# Tuning a nanobody against translation initiation factor IF-1

The target is IF-1, a small protein that helps bacteria begin translation, and the binder is a nanobody.

Target sequence: MKDNVIVVEGEVIENLPNTLFKVKLFNSEKVILCYLSGKMRKNYIKILPGDKIRAEITPYDLNRGRIVYRI

Starting nanobody: QVQLVETGGGLVQPGGSLRLSCTASGFTFSNSYDNWVRQAPGKGLEWLSGIFSDSSSIYYADSVKGRFTISRDNAKNTLYLQMNSLQPDDTAVYFCAKLNYTRRSGTIIADSFIWGQGTQVTVSS

Co-folded model of the target and the binder:
Amino acid sequence: MKDNVIVVEGEVIENLPNTLFKVKLFNSEKVILCYLSGKMRKNYIKILPGDKIRAEITPYDLNRGRIVYRI
Amino acid sequence: QVQLVETGGGLVQPGGSLRLSCTASGFTFSNSYDNWVRQAPGKGLEWLSGIFSDSSSIYYADSVKGRFTISRDNAKNTLYLQMNSLQPDDTAVYFCAKLNYTRRSGTIIADSFIWGQGTQVTVSS
Repeated sequence: MKDNVIVVEGEVIENLPNTLFKVKLFNSEKVILCYLSGKMRKNYIKILPGDKIRAEITPYDLNRGRIVYRI
Repeated sequence: QVQLVETGGGLVQPGGSLRLSCTASGFTFSNSYDNWVRQAPGKGLEWLSGIFSDSSSIYYADSVKGRFTISRDNAKNTLYLQMNSLQPDDTAVYFCAKLNYTRRSGTIIADSFIWGQGTQVTVSS
């Protein structure tokens, strides 16, 4: 059974230990906890506060996202 | 401007039932993923259940499966959560949340994420 994946976009507001990020979603007061996709880590992509990003969340956990793209 | 208003909270004894309602006012999007989330005292947000507005998928957290039922009435723009077999650790503020989305090339893209003010549920003997 294939679950839906929901793409969200937002702005990084804080870098956290262990390569985690707080991201405030656009058009929302919601802040989620994000981590880099494996592809982005392998390509040494650096994420800084203020960066705009695209992440994937699942319907089961709207508070965590996987960053897949820097806008 | 869309606003979400939760009602139906209150005080209930252990083992009891409550039905929460969440009514959207203002214009409504045709595509949304509607959710119930709760926050117990001193704790973070806990996602409970979600339903896609086209009724294609319904999801539950393991902690509430079999006890809670999510449903919608599209004519009334109202989301429901039927809560049965309530226990003291279900005590929390319950929020509805609406994630409006657009499909692009089959992908679900969130456009906005809207929260209600919350309704208190207290389970106490």

Numbering runs sequentially along each chain, not by an antibody scheme. The nanobody's CDR3 loop lies along a target strand, where Ile108 and Ala110 form backbone hydrogen bonds with target Val7. Binder residues Tyr33, Trp47, Phe52 and Tyr59 gather around the target loop carrying Pro59 and Tyr60, while binder Phe113 rests against target Lys30 and Leu62.

All structures and outcomes here come from computation, not from measurement. Each candidate is built on the running best and compared with it.

## Y33F and A110W

Binder Tyr33 touches target Ile6, Pro59 and Leu62 and hydrogen-bonds to the Pro59 backbone, while Ala110 pairs with target Val7. Predicted affinity decreases sharply, and the model cannot place the nanobody reliably. Either the missing hydroxyl or the bulky tryptophan could be responsible.

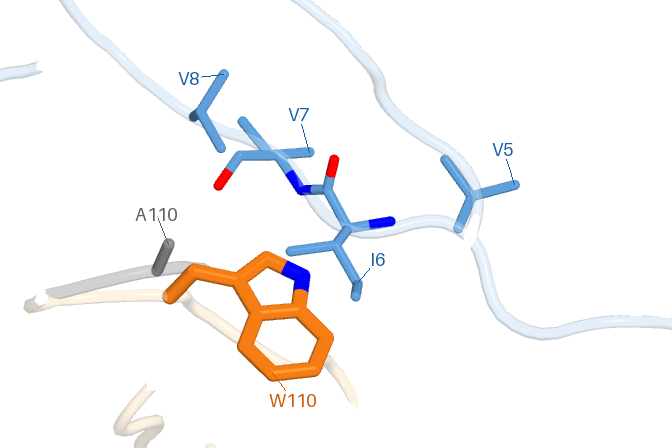
A110W laid onto the earlier pose, with the old side chain gray, the new one orange, and target Val5, Ile6, Val7 and Val8 blue. Dashes in these pictures mark polar contacts in a single prediction; the description keeps to bonds found in a majority of the models.

## S55T

Ser55, in CDR2, has no consistent contact with the target. The candidate ranks about the same. Threonine finds no partner either, so the starting design stays.

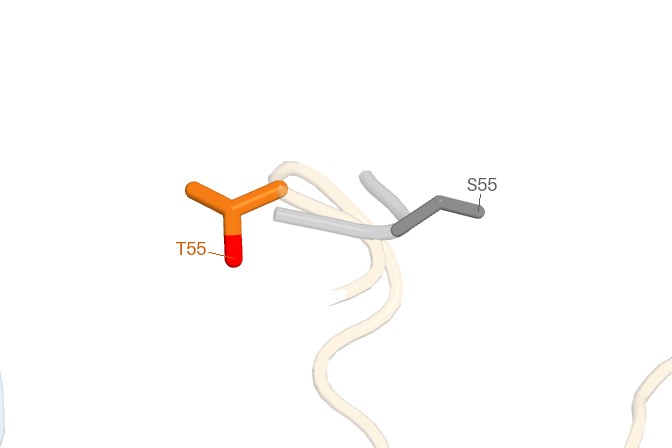
S55T, with no target residue close enough to draw.

## S57N and I108W

Binder Ser57 grazes target Asn4, and Ile108 sits against target Asn4 and Ile6. The pair is predicted to diminish binding. Asn57 hydrogen-bonds to Asn4, but the pose shifts, and Trp108 trades the Val7 backbone bond for contact with target Met1. Disrupted strand pairing may be the cost.

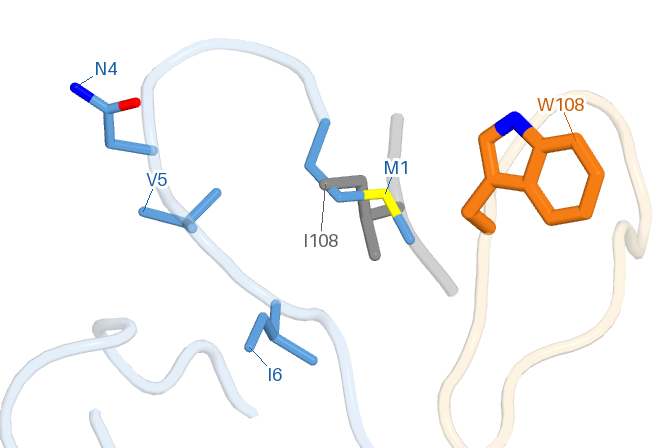
I108W with target Met1, Asn4, Val5 and Ile6.

## F52Y and D111N

Binder Phe52 presses against target Asn4 and Pro59, and Asp111 has a backbone hydrogen bond with target Asn27. This candidate ranks lower. Tyr52 only skims target Ile6 and Pro59, and Asn111 loses the bond, so loosening at either site could explain it.

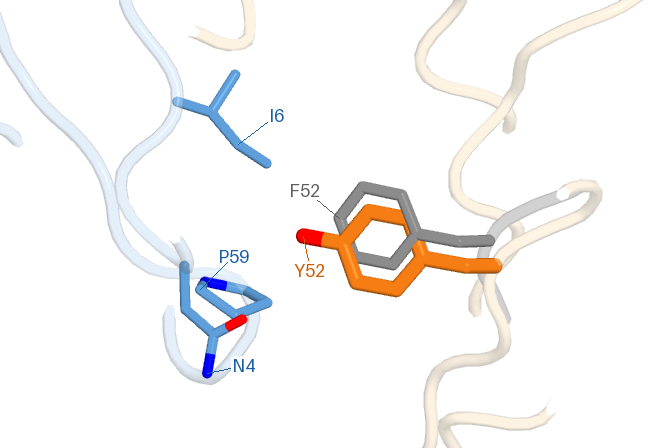
F52Y with target Asn4, Ile6 and Pro59.

## S53T and A110V

Binder Ser53 makes no lasting contact, and Ala110 holds target Val7 through its backbone alone. Predicted affinity increases, and this becomes the running best. Val110 keeps the bond and adds contact with target Val8, while binder Leu99 shifts from target Ile6 to Leu62 and Phe113 reaches target Leu25. Thr53 remains unengaged, so valine's nonpolar packing is a plausible contributor, though the mutations are not separated.

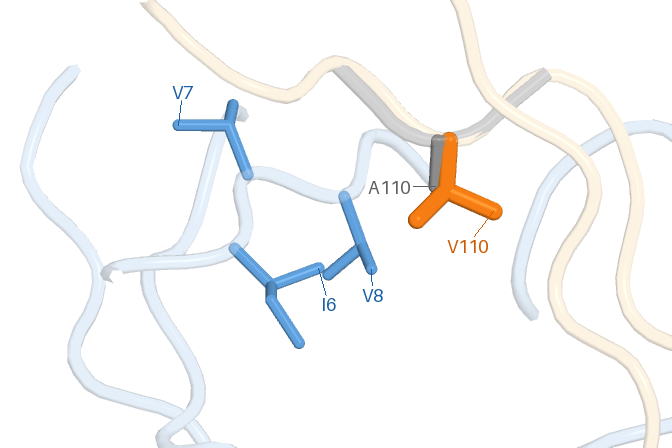
A110V with target Ile6, Val7 and Val8.

## S57T and I109V

Binder Ser57 and Ile109 lightly brush target Asn4 and Val7, respectively. Predicted binding is essentially unchanged. Both replacements remain just as peripheral, and neither is kept.

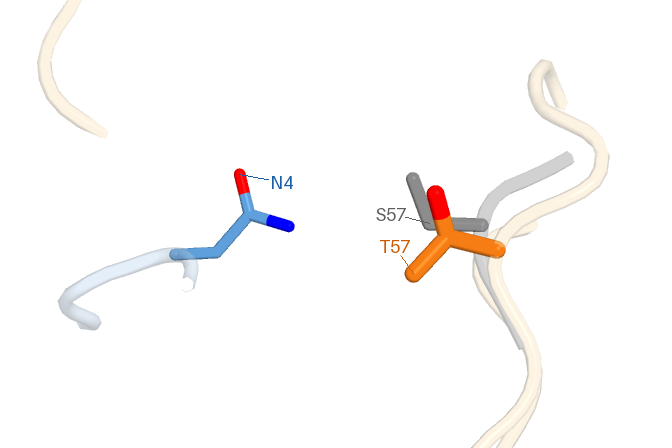
S57T beside target Asn4.

## I109Y

Binder Ile109, at the fringe of target Val7, becomes aromatic. The ranking holds level, and the running best stands. Tyr109 makes fuller contact with Val7 while binder Thr107 loses its own, so the changes may cancel.

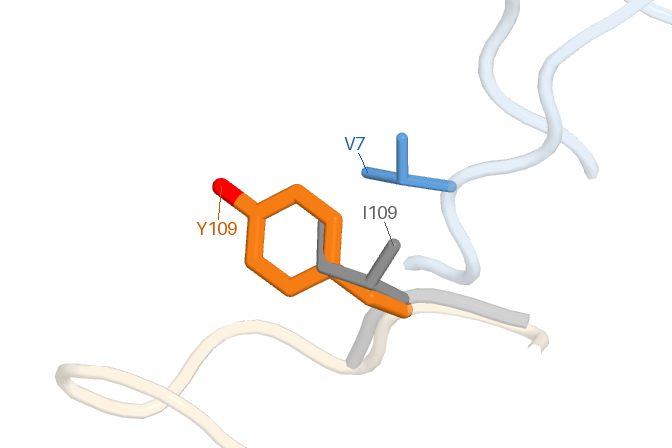
I109Y beside target Val7.

## S57E and T107W

Binder Ser57 just reaches target Asn4, and Thr107 leans on target Val7. The combination is computed to be unfavorable. Yet Trp107 touches both Val5 and Val7 on the target, binder Ile108 gains a backbone bond to Val5, and Glu57 stays marginal. These contacts do not explain the decline.

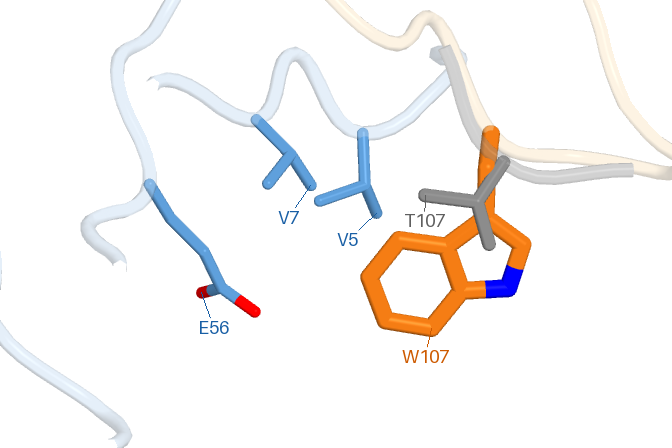
T107W with target Val5, Val7 and Glu56.

## F52Y and F113R

Binder Phe52 now contacts target Asn4 and Ile6. Phe113 nestles among target Leu25, Lys30 and Leu62, with a backbone hydrogen bond to Ser28. By the model, this candidate is far less likely to bind, and no dependable pose emerges. Arginine's positive charge may suit a greasy patch beside a lysine poorly, although F52Y could also contribute.

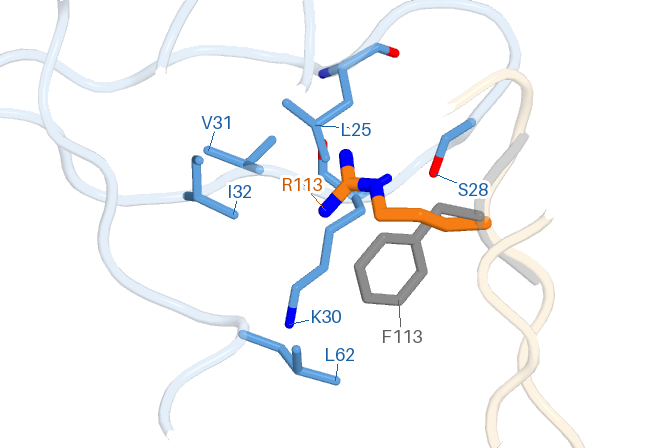
F113R laid onto the earlier pose, with target Leu25, Ser28, Lys30, Val31, Ile32 and Leu62.

## L99N

Binder Leu99 meets target Leu62. This mutation alone is predicted to diminish binding greatly, leaving the nanobody's placement uncertain. Asparagine is similar in size but polar, which suggests that the site needs a hydrophobic side chain.

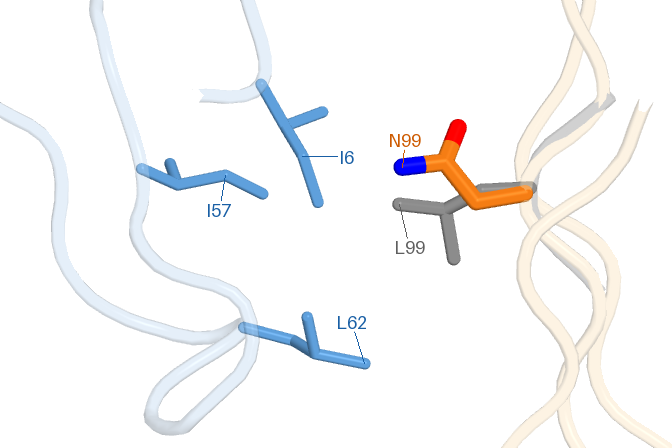
L99N laid onto the earlier pose, with target Ile6, Ile57 and Leu62.

## F113L

Leucine replaces the binder ring that lies against target Leu25, Lys30 and Leu62. The candidate ranks far lower and has no trustworthy pose. Hydrophobicity alone seems insufficient here, and the ring's reach or flat shape probably matters.

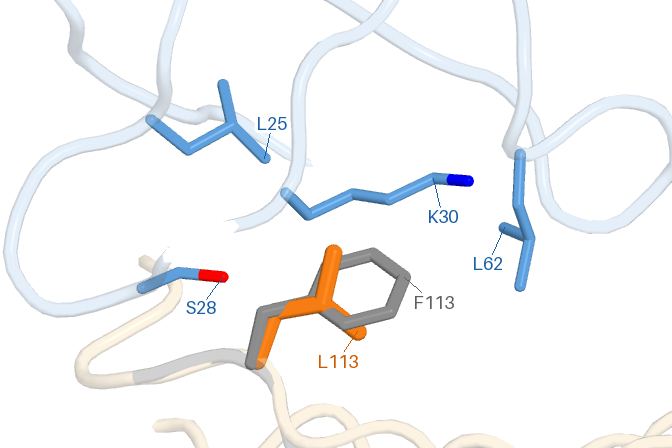
F113L with target Leu25, Ser28, Lys30 and Leu62.

## N35F and I108L

Binder Asn35 touches target Leu62, while Ile108 contacts target Asn4 and Ile6 and pairs with Val7. Predicted affinity decreases steeply, and the modelled complex is unreliable. Phenylalanine might crowd Leu62, but this pair cannot assign the blame.

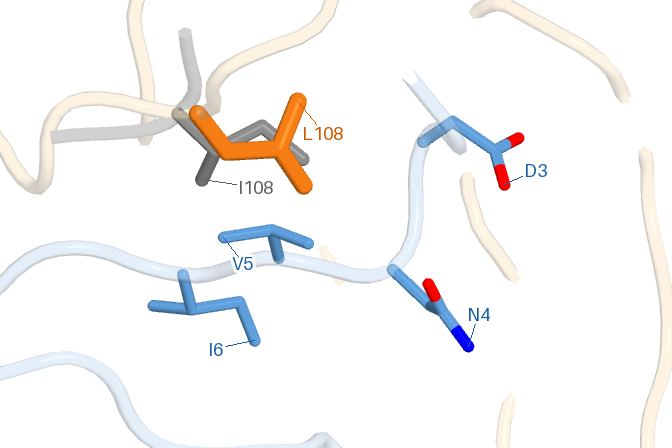
I108L with target Asp3, Asn4, Val5 and Ile6.

## S57A and S112G

Binder Ser57 and Ser112 make glancing contact with target Asn4 and Asn27, respectively. Trimming both is computed to be unfavorable. The contacts stay equally faint and offer no explanation, though glycine may make CDR3 floppier.

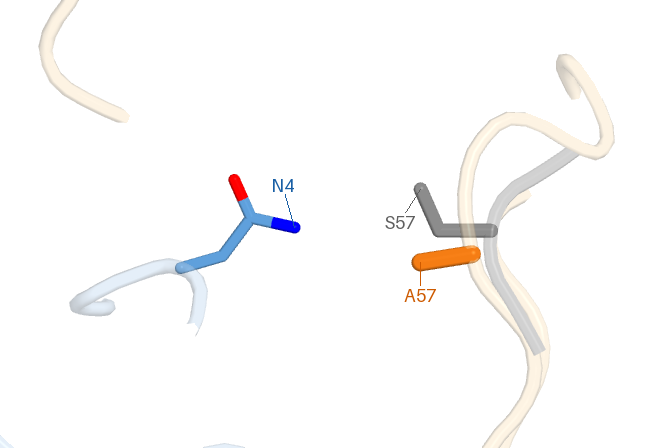
S57A beside target Asn4.

## I108L and F113Y

Binder Ile108 lies against target Asn4 and Ile6, and Phe113 against target Leu25, Lys30 and Leu62. The candidate ranks lower. Leu108 keeps its contacts and adds a backbone bond to target Val5, but Tyr113 loses Leu62, and binder Tyr59 loses its hydrogen bond to Asn4. The added hydroxyl may fit poorly among the leucines. Since Leu108 permits a pose here, N35F looks the likelier cause of the earlier collapse.

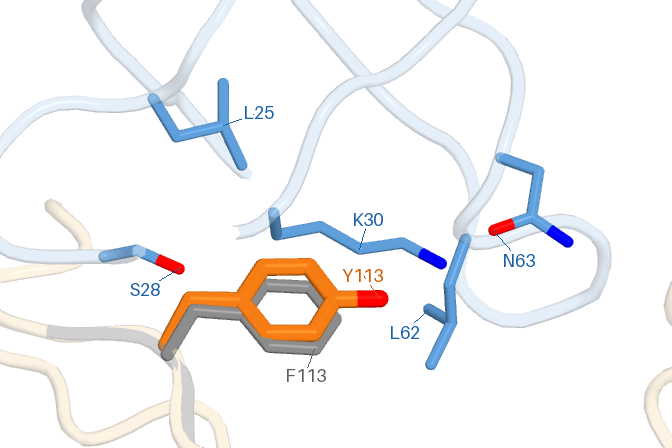
F113Y with target Leu25, Ser28, Lys30, Leu62 and Asn63.

## I108P

Binder Ile108, which touches target Asn4 and Ile6 and pairs with Val7, becomes proline. The mutation is predicted to boost binding greatly, giving a new running best. Pro108 retains the Ile6 contact and the Val7 bond, which proline can accept through its carbonyl despite lacking a backbone NH. Several contacts with Asn4 disappear, while binder Phe52 and Ser55 engage target Asp3. Proline may stiffen CDR3 in a shape that favors this arrangement.

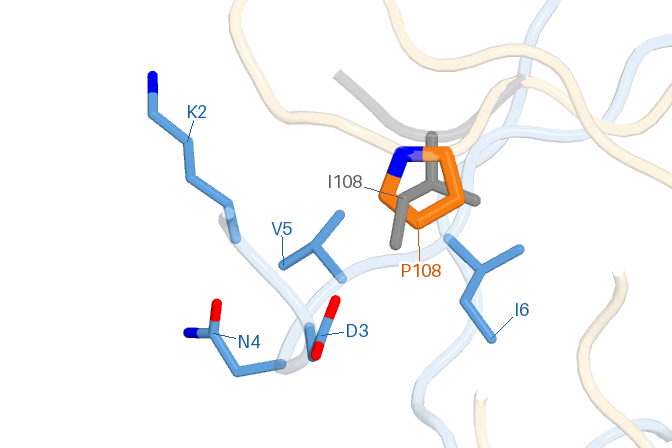
I108P with target Lys2, Asp3, Asn4, Val5 and Ile6.

## S57T and I109V, with Pro108

Binder Ser57 now touches and hydrogen-bonds to target Asp3, and Ile109 rests on target Val7. Predicted affinity increases, and both mutations are carried forward. Thr57 and Val109 keep those contacts, while binder Ser105 loses a bond to target Lys2 and Pro108 loses target Ile6. The contacts do not explain the gain, but this previously neutral pair may matter now because both positions are engaged.

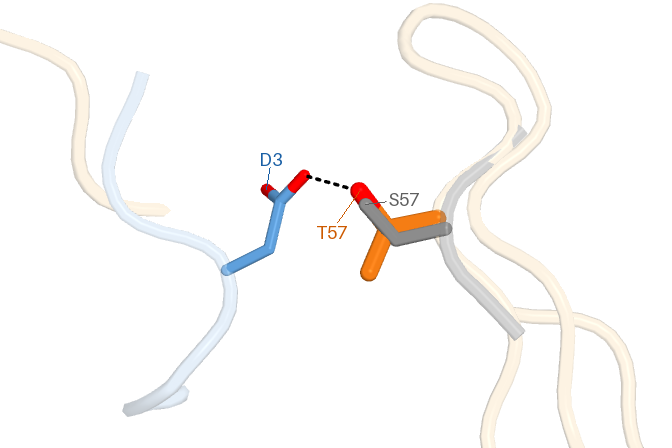
S57T beside target Asp3.

## D111I

Binder Asp111 has a backbone hydrogen bond with target Asn27. Predicted affinity holds steady, and the mutation is not kept. Ile111 preserves the bond, which probably depends little on the side chain.

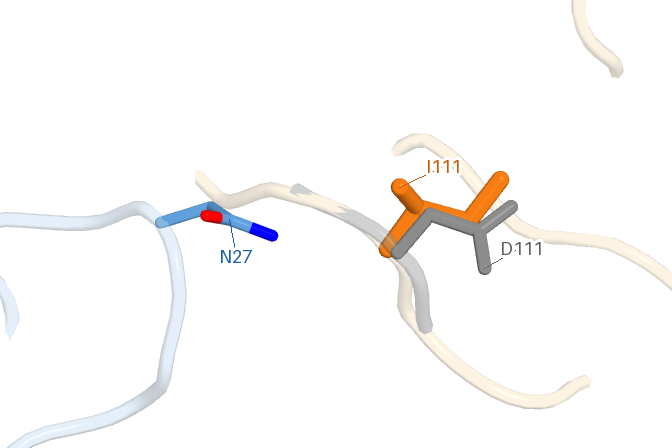
D111I beside target Asn27.

## S112T

Binder Ser112 sits just within reach of target Asn27. The candidate ranks alongside the running best without replacing it. Thr112 is equally peripheral, so its extra methyl group apparently adds little.

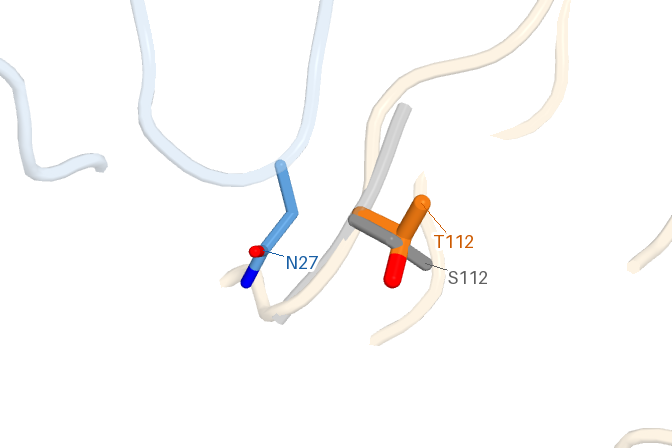
S112T beside target Asn27.

## V110S

Binder Val110 pairs with target Val7 and fits against Val8. The mutation is computed to be strongly unfavorable. Ser110 keeps the backbone bond but loses Val8, which points to the value of nonpolar packing here.

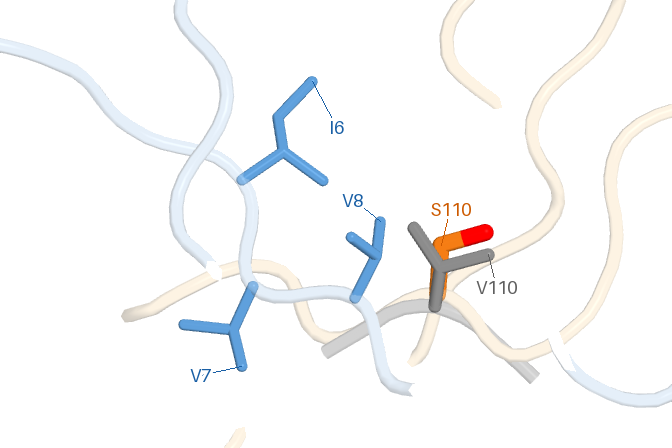
V110S with target Ile6, Val7 and Val8.

## The final design

The overall best carries S53T, S57T, I108P, I109V and A110V. It ranks far higher than the start, and its interface is predicted with confidence.

Final sequence: QVQLVETGGGLVQPGGSLRLSCTASGFTFSNSYDNWVRQAPGKGLEWLSGIFTDSSTIYYADSVKGRFTISRDNAKNTLYLQMNSLQPDDTAVYFCAKLNYTRRSGTPVVDSFIWGQGTQVTVSS

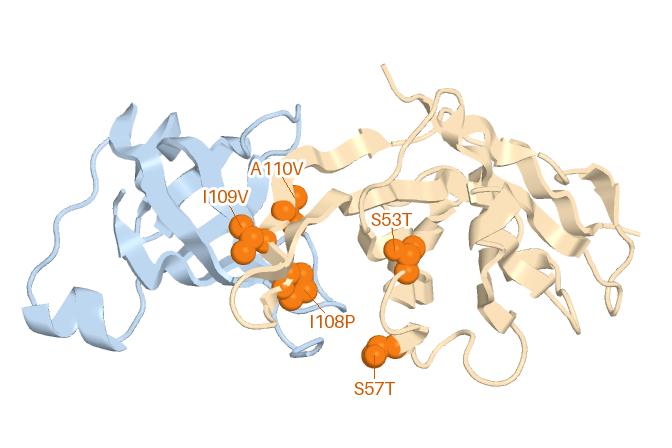
The final complex, with the target pale blue, the binder pale orange, and side chains that differ from the start as orange spheres.

## What IF-1 wants from a binder

The predictions favor a CDR3 that pairs its backbone with target Val7, with proline at binder position 108 and a compact hydrophobic residue such as valine at 110 to meet target Val8.

They also favor hydrophobic Leu99 against target Leu62, and phenylalanine at binder position 113, which ends up against target Lys30. The binder's aromatic Tyr33, Trp47, Phe52 and Tyr59 cover the target surface around Pro59 and Tyr60.

Target Asp3 has polar partners in the final model: the small hydroxyl side chains of binder Ser55 and Thr57, and a salt bridge from Arg103. Binder positions 111 and 112 tolerate isoleucine and threonine, respectively.

The clearest things to avoid, by the model, are polar replacements at binder positions 99 and 110 and loss of the ring at 113. Large aromatics at 35, 107, 108 and 110 also look risky, although each appears only alongside another mutation.